Researcher: The target is cystatin-A isoform X1 from Xenopus, of the cystatin family of cysteine protease inhibitors. Its sequence is MAPKKVGGLSEVREPTAEEQKLADQVKEDAVKKIGRNVSTFKVVQVSTQVVAGTNYFLKVKVACDEFIHIRIYKDLKGKVELSNVKDCQTKDSPLVHF

The starting binder is an antibody Fv: VH: QVQLVQSGAEVKKPGASVKVSCETSGYSIDDYLISWVRQAPGHGLEWMGWIFPYNGKTNYAQKLQGRVTMTTDTSTSTAYMELRSLRSDDTAVYYCARTEQKYLSADYWGQGTLVTVSS VL: DIQMTQSPSSVSASVGDRVTITCRASQGVYDLLAWFQHKPGKAPKLLIYAASNLQSGVPSRFSGSGSGTDFTLTISSLQPEDFATYYCQQLSPSSHTFGQGTRLEIK

This is the structural model for those sequences.
């Protein structure tokens, strides 16, 4: 395995509890941006990019066969904010920088 | 009003050290990085590194690793850059800049400090 | 380290002209790129952050575009006060290298 690229997105991996906690902290903001209620909010894929803090790119399952991608910034103090949302993703949509 | 005010010009001999100060005001020093950038006469801008005052984390340019130390005193909202083992090619104007974390953009800059290294 | 190559090294143009300056990164940097204006005797001034976002207080005649490796700064209608040297800066976590600069002269 090549080491994680500096400045690039990490290889896509399964979430840990930490990424689910990050997603939960921004869930209300993400749901507001997509404009509909969700039946679940489960992280299923993660990719990260280290800058000063860390950008998290998450594939999130929001219903049966419904997915979104969210971008979260965790700053060097550990503060978390939602940076962007890509709605209308699928299970197979690649998790990429946005 | 965000402001960064640097210490005055310095003249040094090769082999000496210099420590430039950067006093900040108008924002919380703990919320932003401080970047240091220099420009030698006739040359472009050169990034030296950054420090995060909140926890003291640093990232130095590889060229300067081992010769540079960046520190802060949060009680006075002041950042410092020390460059050791000075050479004549370290003659430059040295800038500090407030750098926001998310996009790493340096939005406010100090006025610059001329450091001259001559024998 | 990621090398940044600016083109052209200098450009001479008239007031009202459209000027473009390009930067190429040796590796992809996504949108982690800023543009600066630098005048003699003054500190650098941030124009564009995250490749395309106009910094507050910067005239709308300045714009940035590009992602990955190829980036462009455009001045849509050159003004006399735009005489300066312009730098791009890539902002990867390991280093924040500048391009070599482009000197813009007003005819």
């Amino acid at each position: 395995m090549a080491p994680k690229k500096v400045g690039g997105l990490s290889e896509v991996r399964e979430p840990t509890a930490e990424e689910q906690k990050l997603a939960d902290q921004v869930k209300e903001d993400a749901v507001k941006k997509i404009g509909r209620n969700v039946s679940t909010f489960k992280v299923v894929q993660v990719s990260t990019q280290v800058v000063a803090g860390t950008n998290y790119f998450l594939k999130v399952k929001v219903a049966c066969d419904e997915f979104i991608h969210i971008r979260i910034y965790k700053d060097l103090k550990g503060k978390v904010e939602l940076s962007n949302v890509k709605d209308c993703q699928t299970k197979d949509s690649p998790l990429v920088h946005f | 009003q965000v402001q960064l005010v640097q210490s005055g010009a310095e003249v040094k001999k090769p082999g000496a050290s210099v420590k430039v100060s950067c006093e900040t005001s108008g924002y919380s020093i703990d919320d932003y990085l401080i970047s240091w950038v220099r420009q030698a006469p006739g040359h472009g801008l050169e990034w030296m590194g950054w420090i995060f005052p909140y926890n003291g984390k640093t990232n130095y340019a590889q060229k300067l690793q081992g010769r540079v130390t960046m520190t802060t005193d949060t009680s006075t909202s002041t950042a410092y850059m020390e460059l050791r083992s000075l050479r004549s090619d370290d003659t430059a104007v040295y800038y500090c800049a407030r750098t926001e974390q998310k996009y790493l953009s340096a939005d406010y800059w100090g006025q610059g400090t001329l450091v001259t290294v001559s024998s | 380290d990621i090398q940044m190559t600016q083109s052209p090294s200098s450009v001479s143009a008239s007031v009202g002209d459209r000027v473009t300056i390009t930067c190429r990164a040796s590796q992809g940097v996504y949108d982690l790129l800023a543009w600066f204006q630098h005048k003699p005797g003054k500190a650098p001034k941030l124009l564009i952050y995250a490749a395309s976002n106009l910094q507050s207080g910067v005239p709308s005649r300045f714009s940035g575009s590009g992602s990955g490796t190829d980036f462009t700064l455009t001045i849509s209608s050159l003004q006399p006060e735009d005489f300066a040297t312009y730098y791009c800066q890539q902002l990867s976590p390991s280093s924040h290298t500048f391009g070599q600069g482009t000197r813009l002269e007003i005819k």

Where does it sit?

Modeller: Against the target's strands and adjoining loops. The heavy chain meets the region around Tyr73, Leu76 and Lys77, while the light chain meets Gly7 to Leu9, Val50, Val51 and His97. Binder residues carry H: or L:, target residues have no prefix, and numbering is sequential along each chain. All structures and binding outcomes here are computed predictions, not measurements.

Researcher: Say we make H:Phe52 to Pro and L:Tyr30 to Met. Gain, loss or no real change?

Modeller: A predicted loss. In CDR-H2, phenylalanine lies against Leu76 and Lys77, but proline reaches only Leu76. In CDR-L1, methionine keeps the tyrosine's packing but drops its hydrogen bond to the Leu9 backbone. Either could be responsible, and the starting design remains the reference, our best so far.

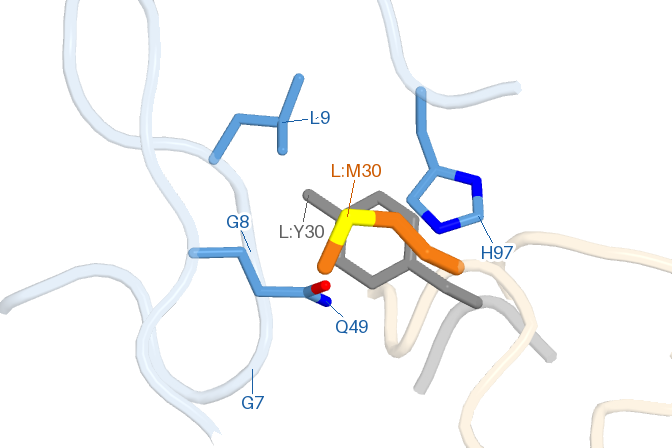
L:Tyr30 to Met beside Gly7, Gly8, Leu9 and His97, with the old side chain gray, the new one orange and target residues blue. Only one of the repeated predictions is pictured each time, with dashes for its possible hydrogen bonds; the discussion ignores those that don't recur across predictions.

Researcher: Is a candidate with H:Lys57 to Leu and L:Ser92 to Tyr expected to keep, gain or lose binding?

Modeller: It is expected to gain, and becomes the reference. The CDR-L3 serine has no steady contact, whereas tyrosine rests against Gly7 and hydrogen-bonds to the backbone of Gly7 and Gly8. Glycines leave their backbone accessible, which probably suits a long, polar-tipped ring. H:57 only grazes the target either way, though its contribution cannot be separated.

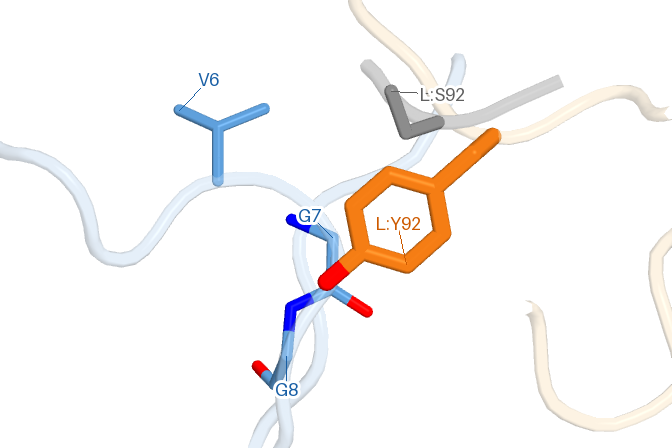
L:Ser92 to Tyr beside Val6, Gly7 and Gly8.

Researcher: What do H:Phe52 to Trp, H:Leu104 to Asn and L:Tyr92 to Gly do to affinity?

Modeller: They reduce predicted affinity sharply. No reliable pose emerges, so the new contacts are unknown. Glycine removes the ring beside Gly7, tryptophan adds bulk by Leu76, and asparagine puts a polar group near Ala52, but I cannot apportion the loss.

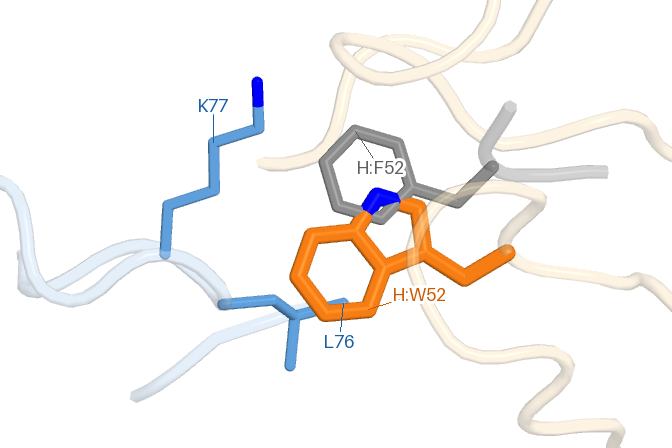
H:Phe52 to Trp beside Leu76 and Lys77.

Researcher: Can H:Ser105 to Ala, L:Asp31 to Glu and L:Leu32 to Tyr be regarded as beneficial?

Modeller: Yes, together they are predicted to help, and all enter the reference. Leucine only brushes Gln49 and Val51; tyrosine covers Val51 and hydrogen-bonds to Asn55 and Arg71, matching a partly greasy, partly polar patch. Glutamate keeps the aspartate's salt bridge to Arg71 and adds a hydrogen bond to His97. H:105 makes no steady contact in either form. The gain comes despite H:Gln101 releasing Tyr73 and L:Tyr30 losing its Leu9 hydrogen bond.

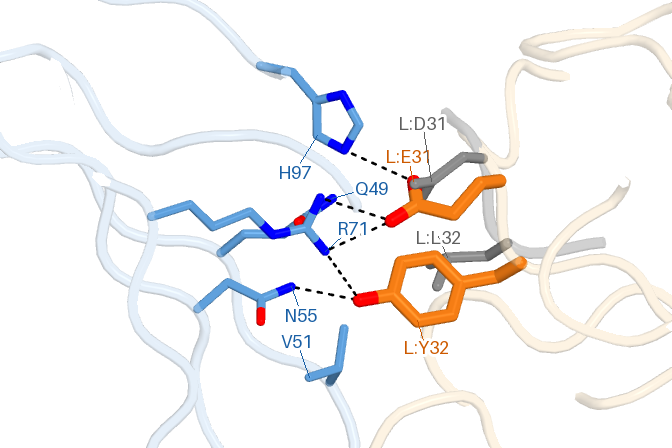
L:Leu32 to Tyr and L:Asp31 to Glu with Val51, Asn55, Arg71 and His97.

Researcher: Suppose we introduce H:Tyr103 to Val and H:Leu104 to Met. Gain, loss or neither?

Modeller: A modelled loss, so neither stays. In CDR-H3, valine gives up a faint contact with Arg71, while methionine sits more firmly against Ala52 than leucine does. The contacts do not explain the decline.

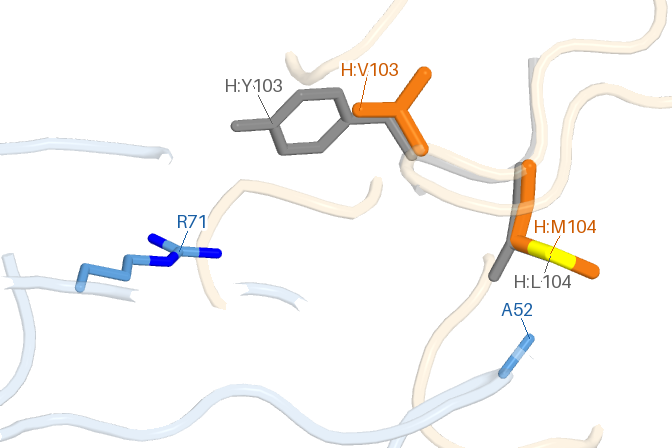
H:Leu104 to Met and H:Tyr103 to Val near Ala52 and Arg71.

Researcher: Would H:Tyr54 to Thr with L:Pro93 to Tyr keep, gain or lose binding?

Modeller: It is predicted to lose a great deal. The CDR-H2 tyrosine lies along Lys77, and threonine, probably too short, makes no steady contact. Proline fits against Gly7, whereas its replacement only skims Val6 and Gly7 and may loosen CDR-L3. The backbone hydrogen bond between H:Asp30 and Lys77 also goes.

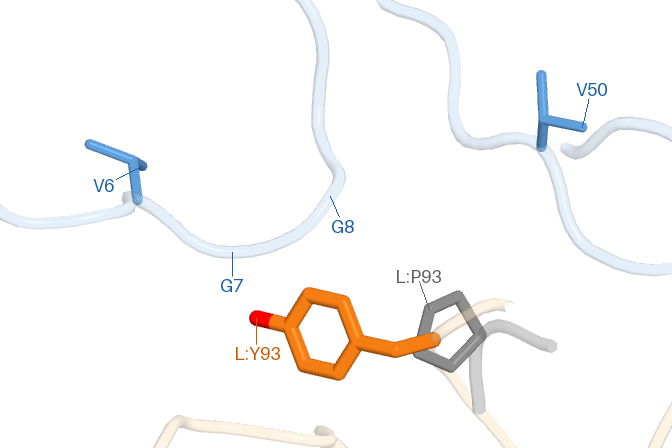
L:Pro93 to Tyr near Val6, Gly7, Gly8 and Val50.

Researcher: How do H:Phe52 to Tyr, H:Lys102 to Asn and L:Tyr30 to Phe affect affinity?

Modeller: They lower it in the prediction. Both aromatic swaps preserve their contacts. Asparagine still touches Tyr73 and hydrogen-bonds to Glu81, but lacks the lysine's salt bridge to Glu81 and hydrogen bond to Ser83. The missing charge is a plausible cause, though it is not tested alone.

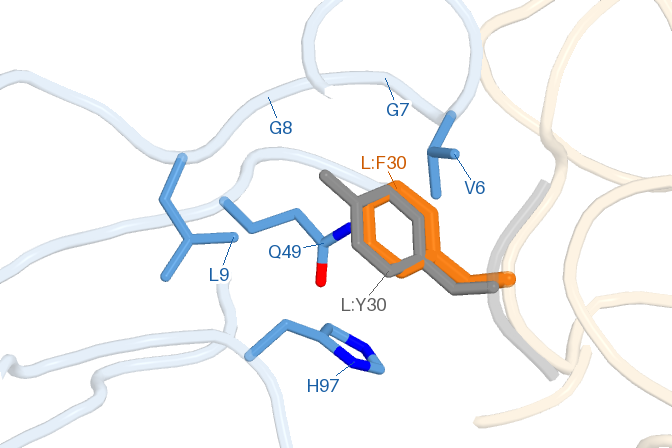
L:Tyr30 to Phe near Gly7, Gly8, Leu9 and His97.

Researcher: Are L:Tyr30 to Ala and L:Tyr32 to Trp beneficial?

Modeller: No, they are predicted to be strongly detrimental. Alanine still touches His97 but loses Leu9. Tryptophan lies against Gln49 and Val51 without the hydrogen bonds to Asn55 and Arg71, suggesting that ring bulk does not replace a well-placed hydroxyl.

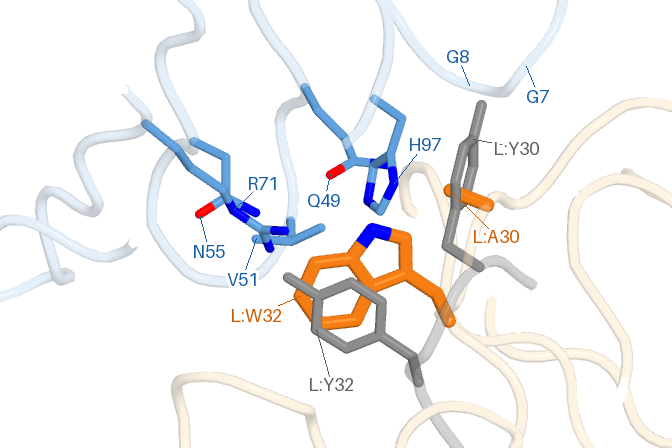
L:Tyr32 to Trp and L:Tyr30 to Ala near Val51, Asn55, Arg71 and His97.

Researcher: Say we make L:Glu31 to Pro and L:Tyr32 to Val. Does binding rise, fall or hold?

Modeller: Modelled binding falls steeply. Neither new residue holds a steady contact, so CDR-L1 loses its salt bridge and hydrogen bonds around Asn55, Arg71 and His97, along with its cover over Val51. Short nonpolar side chains offer those polar groups no partner.

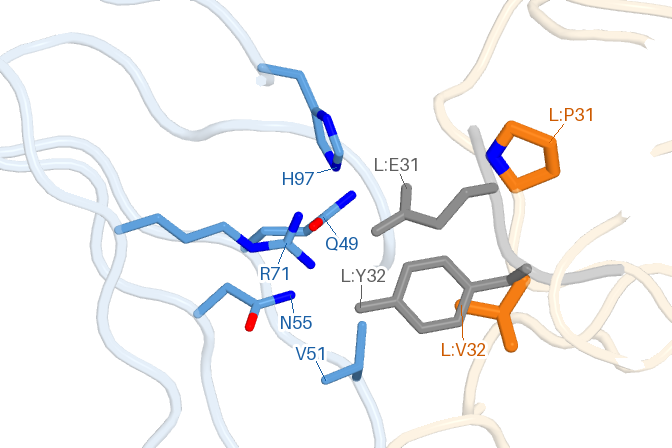
L:Tyr32 to Val and L:Glu31 to Pro near Val51, Asn55, Arg71 and His97.

Researcher: Should H:Tyr54 to Glu with L:Tyr92 to Trp keep, gain or lose binding?

Modeller: A large loss is expected. Glutamate still touches Lys77 but forms no salt bridge, despite the opposite charges. Tryptophan only grazes Gly8 and Gln49, giving up the tyrosine's hydrogen bonds to Gly7, Gly8 and Gln49 and its packing against Val51. The larger ring may fit poorly here.

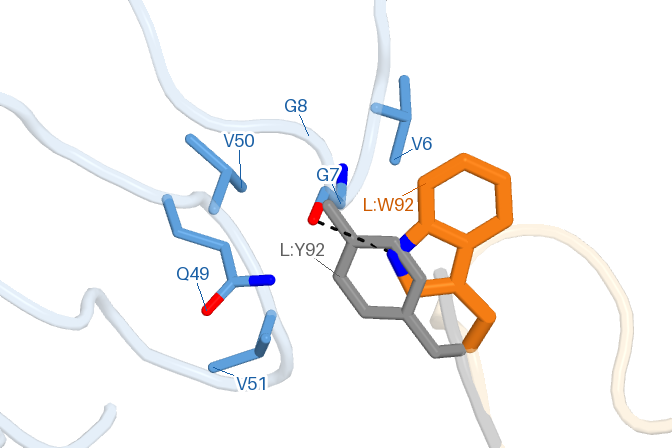
L:Tyr92 to Trp near Gly7, Gly8, Gln49 and Val51.

Researcher: What happens to affinity with H:Phe52 to His and H:Tyr54 to Gly?

Modeller: Computed affinity drops greatly. Histidine keeps Leu76 but not Lys77, and glycine has no side chain to offer. Both original rings lie against Lys77, so I infer that its long hydrocarbon stem benefits from aromatic cover.

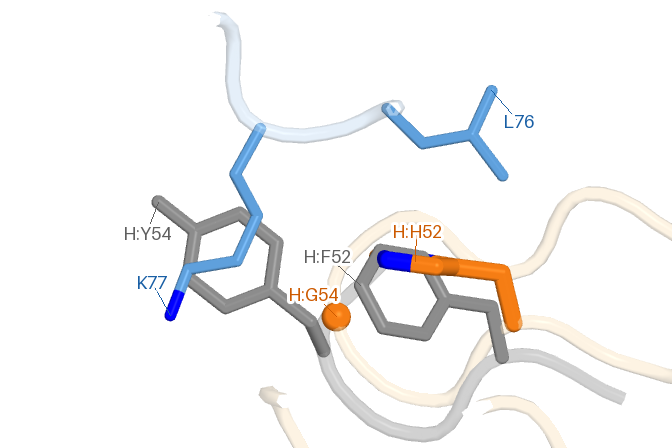
H:Phe52 to His and H:Tyr54 to Gly beside Leu76 and Lys77.

Researcher: Would you regard H:Phe52 to Val and L:Glu31 to Thr as helpful?

Modeller: No, the prediction is far worse, with no trustworthy pose to inspect. Valine removes the ring beside Leu76 and Lys77, and threonine removes the charge facing Arg71, so both sides of the interface may suffer.

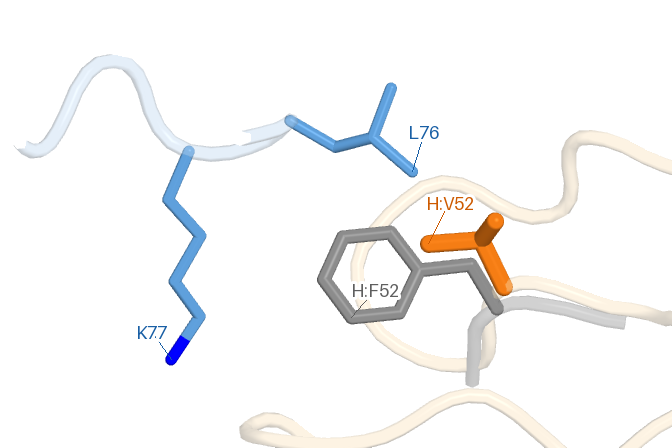
H:Phe52 to Val beside Leu76 and Lys77, with the variant overlaid on the reference pose.

Researcher: Take H:Asp30 to Glu and H:Phe52 to Tyr. Gain, loss or no real change?

Modeller: No real change is predicted, and the reference stays. Tyrosine covers Leu76 and Lys77 as phenylalanine does. Glutamate in CDR-H1 loses the backbone hydrogen bond and only brushes Lys77, while H:Gln101 regains a hydrogen bond to Tyr73. Tyrosine thus seems tolerated at H:52, pointing to the other mutations in the earlier candidate that carries it.

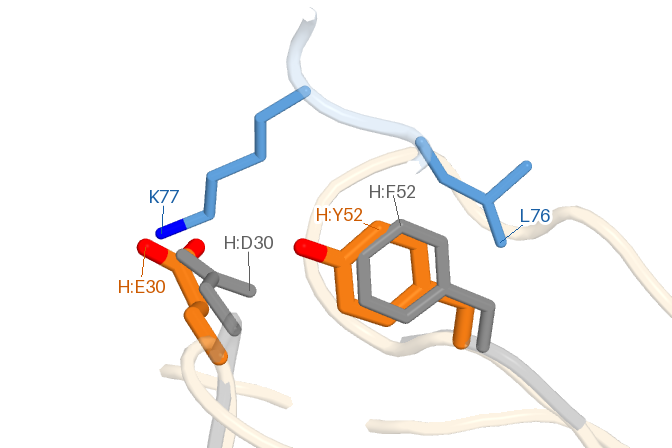
H:Phe52 to Tyr and H:Asp30 to Glu beside Leu76 and Lys77.

Researcher: Is L:Val29 to Ile with L:His96 to Ser likely to keep, gain or lose binding?

Modeller: It is predicted to gain, and both mutations join the reference. Neither position steadily touches the target before or after, but L:Ser94 now meets Ala52. A subtle reshaping of the light-chain loops is possible, though the contacts leave the cause open.

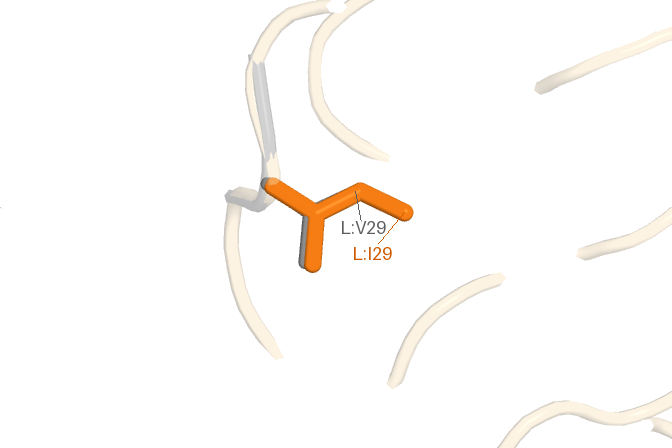
L:Val29 to Ile, with no target residue near enough to draw.

Researcher: What do H:Phe52 to Trp and L:Ser94 to Glu do to affinity?

Modeller: They reduce the modelled affinity. Tryptophan retains Leu76 and Lys77, though nearby H:Leu57 loses its contact with Leu76. Serine nestles against Ala52, whereas glutamate only skims Val6, Val51 and Ala52, nonpolar neighbours that probably suit a charge poorly.

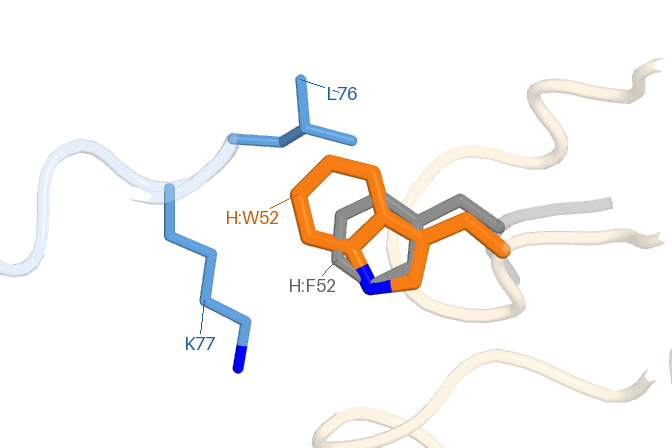
H:Phe52 to Trp beside Leu76 and Lys77.

Researcher: Can H:Leu104 to Pro and L:Tyr92 to Phe be considered beneficial?

Modeller: No, they are predicted to be detrimental. Proline loses the leucine's contact with Ala52. Phenylalanine keeps Gly7 but loses Val51 and the hydrogen bond to the Gly8 backbone. That fits a role for the hydroxyl, although the proline could also account for the decline.

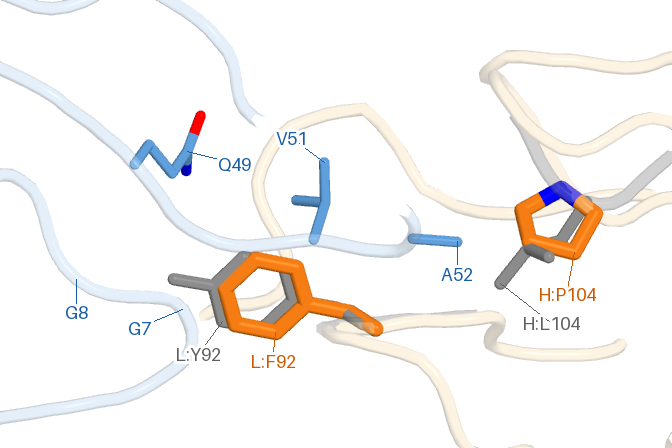
L:Tyr92 to Phe and H:Leu104 to Pro near Gly7, Gly8, Val51 and Ala52.

Researcher: Which design comes out best overall?

Modeller: The one combining H:Lys57 to Leu, H:Ser105 to Ala, L:Val29 to Ile, L:Asp31 to Glu, L:Leu32 to Tyr, L:Ser92 to Tyr and L:His96 to Ser. It is predicted to bind far better than the start, with a confidently modelled interface. Its sequence is VH: QVQLVQSGAEVKKPGASVKVSCETSGYSIDDYLISWVRQAPGHGLEWMGWIFPYNGLTNYAQKLQGRVTMTTDTSTSTAYMELRSLRSDDTAVYYCARTEQKYLAADYWGQGTLVTVSS VL: DIQMTQSPSSVSASVGDRVTITCRASQGIYEYLAWFQHKPGKAPKLLIYAASNLQSGVPSRFSGSGSGTDFTLTISSLQPEDFATYYCQQLYPSSSTFGQGTRLEIK

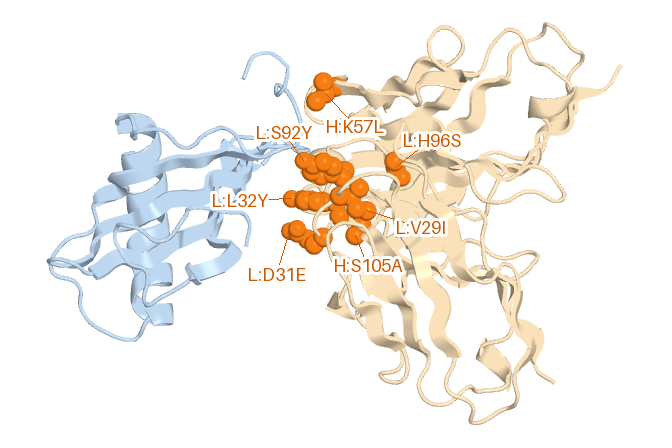
The final complex, with the target pale blue, the binder pale orange and side chains that differ from the start as orange spheres.

Researcher: So what does this target want from a binder?

Modeller: In the light chain, the predictions favor tyrosine at L:32 for Val51, Asn55 and Arg71, and at L:92 for Val51 and the backbone around Gly8. They also favor glutamate at L:31 facing Arg71 and His97, a ring at L:30 over Leu9, and compact residues at L:93 and L:94.

In the heavy chain, they favor phenylalanine or tyrosine at H:52 and tyrosine at H:54 over the Leu76 and Lys77 loop, and lysine at H:102 against Glu81. The final model also has H:Asp31 paired with Lys77, H:Gln101 hydrogen-bonded to the Leu76 backbone, and leucines at H:57 and H:104 against Leu76 and Ala52.

Since the mutations come in groups, each preference is an inference. The predictions discourage shrinking the contacting rings or enlarging them to tryptophan, removing the charges facing Arg71 and Glu81, and placing a charge beside Ala52.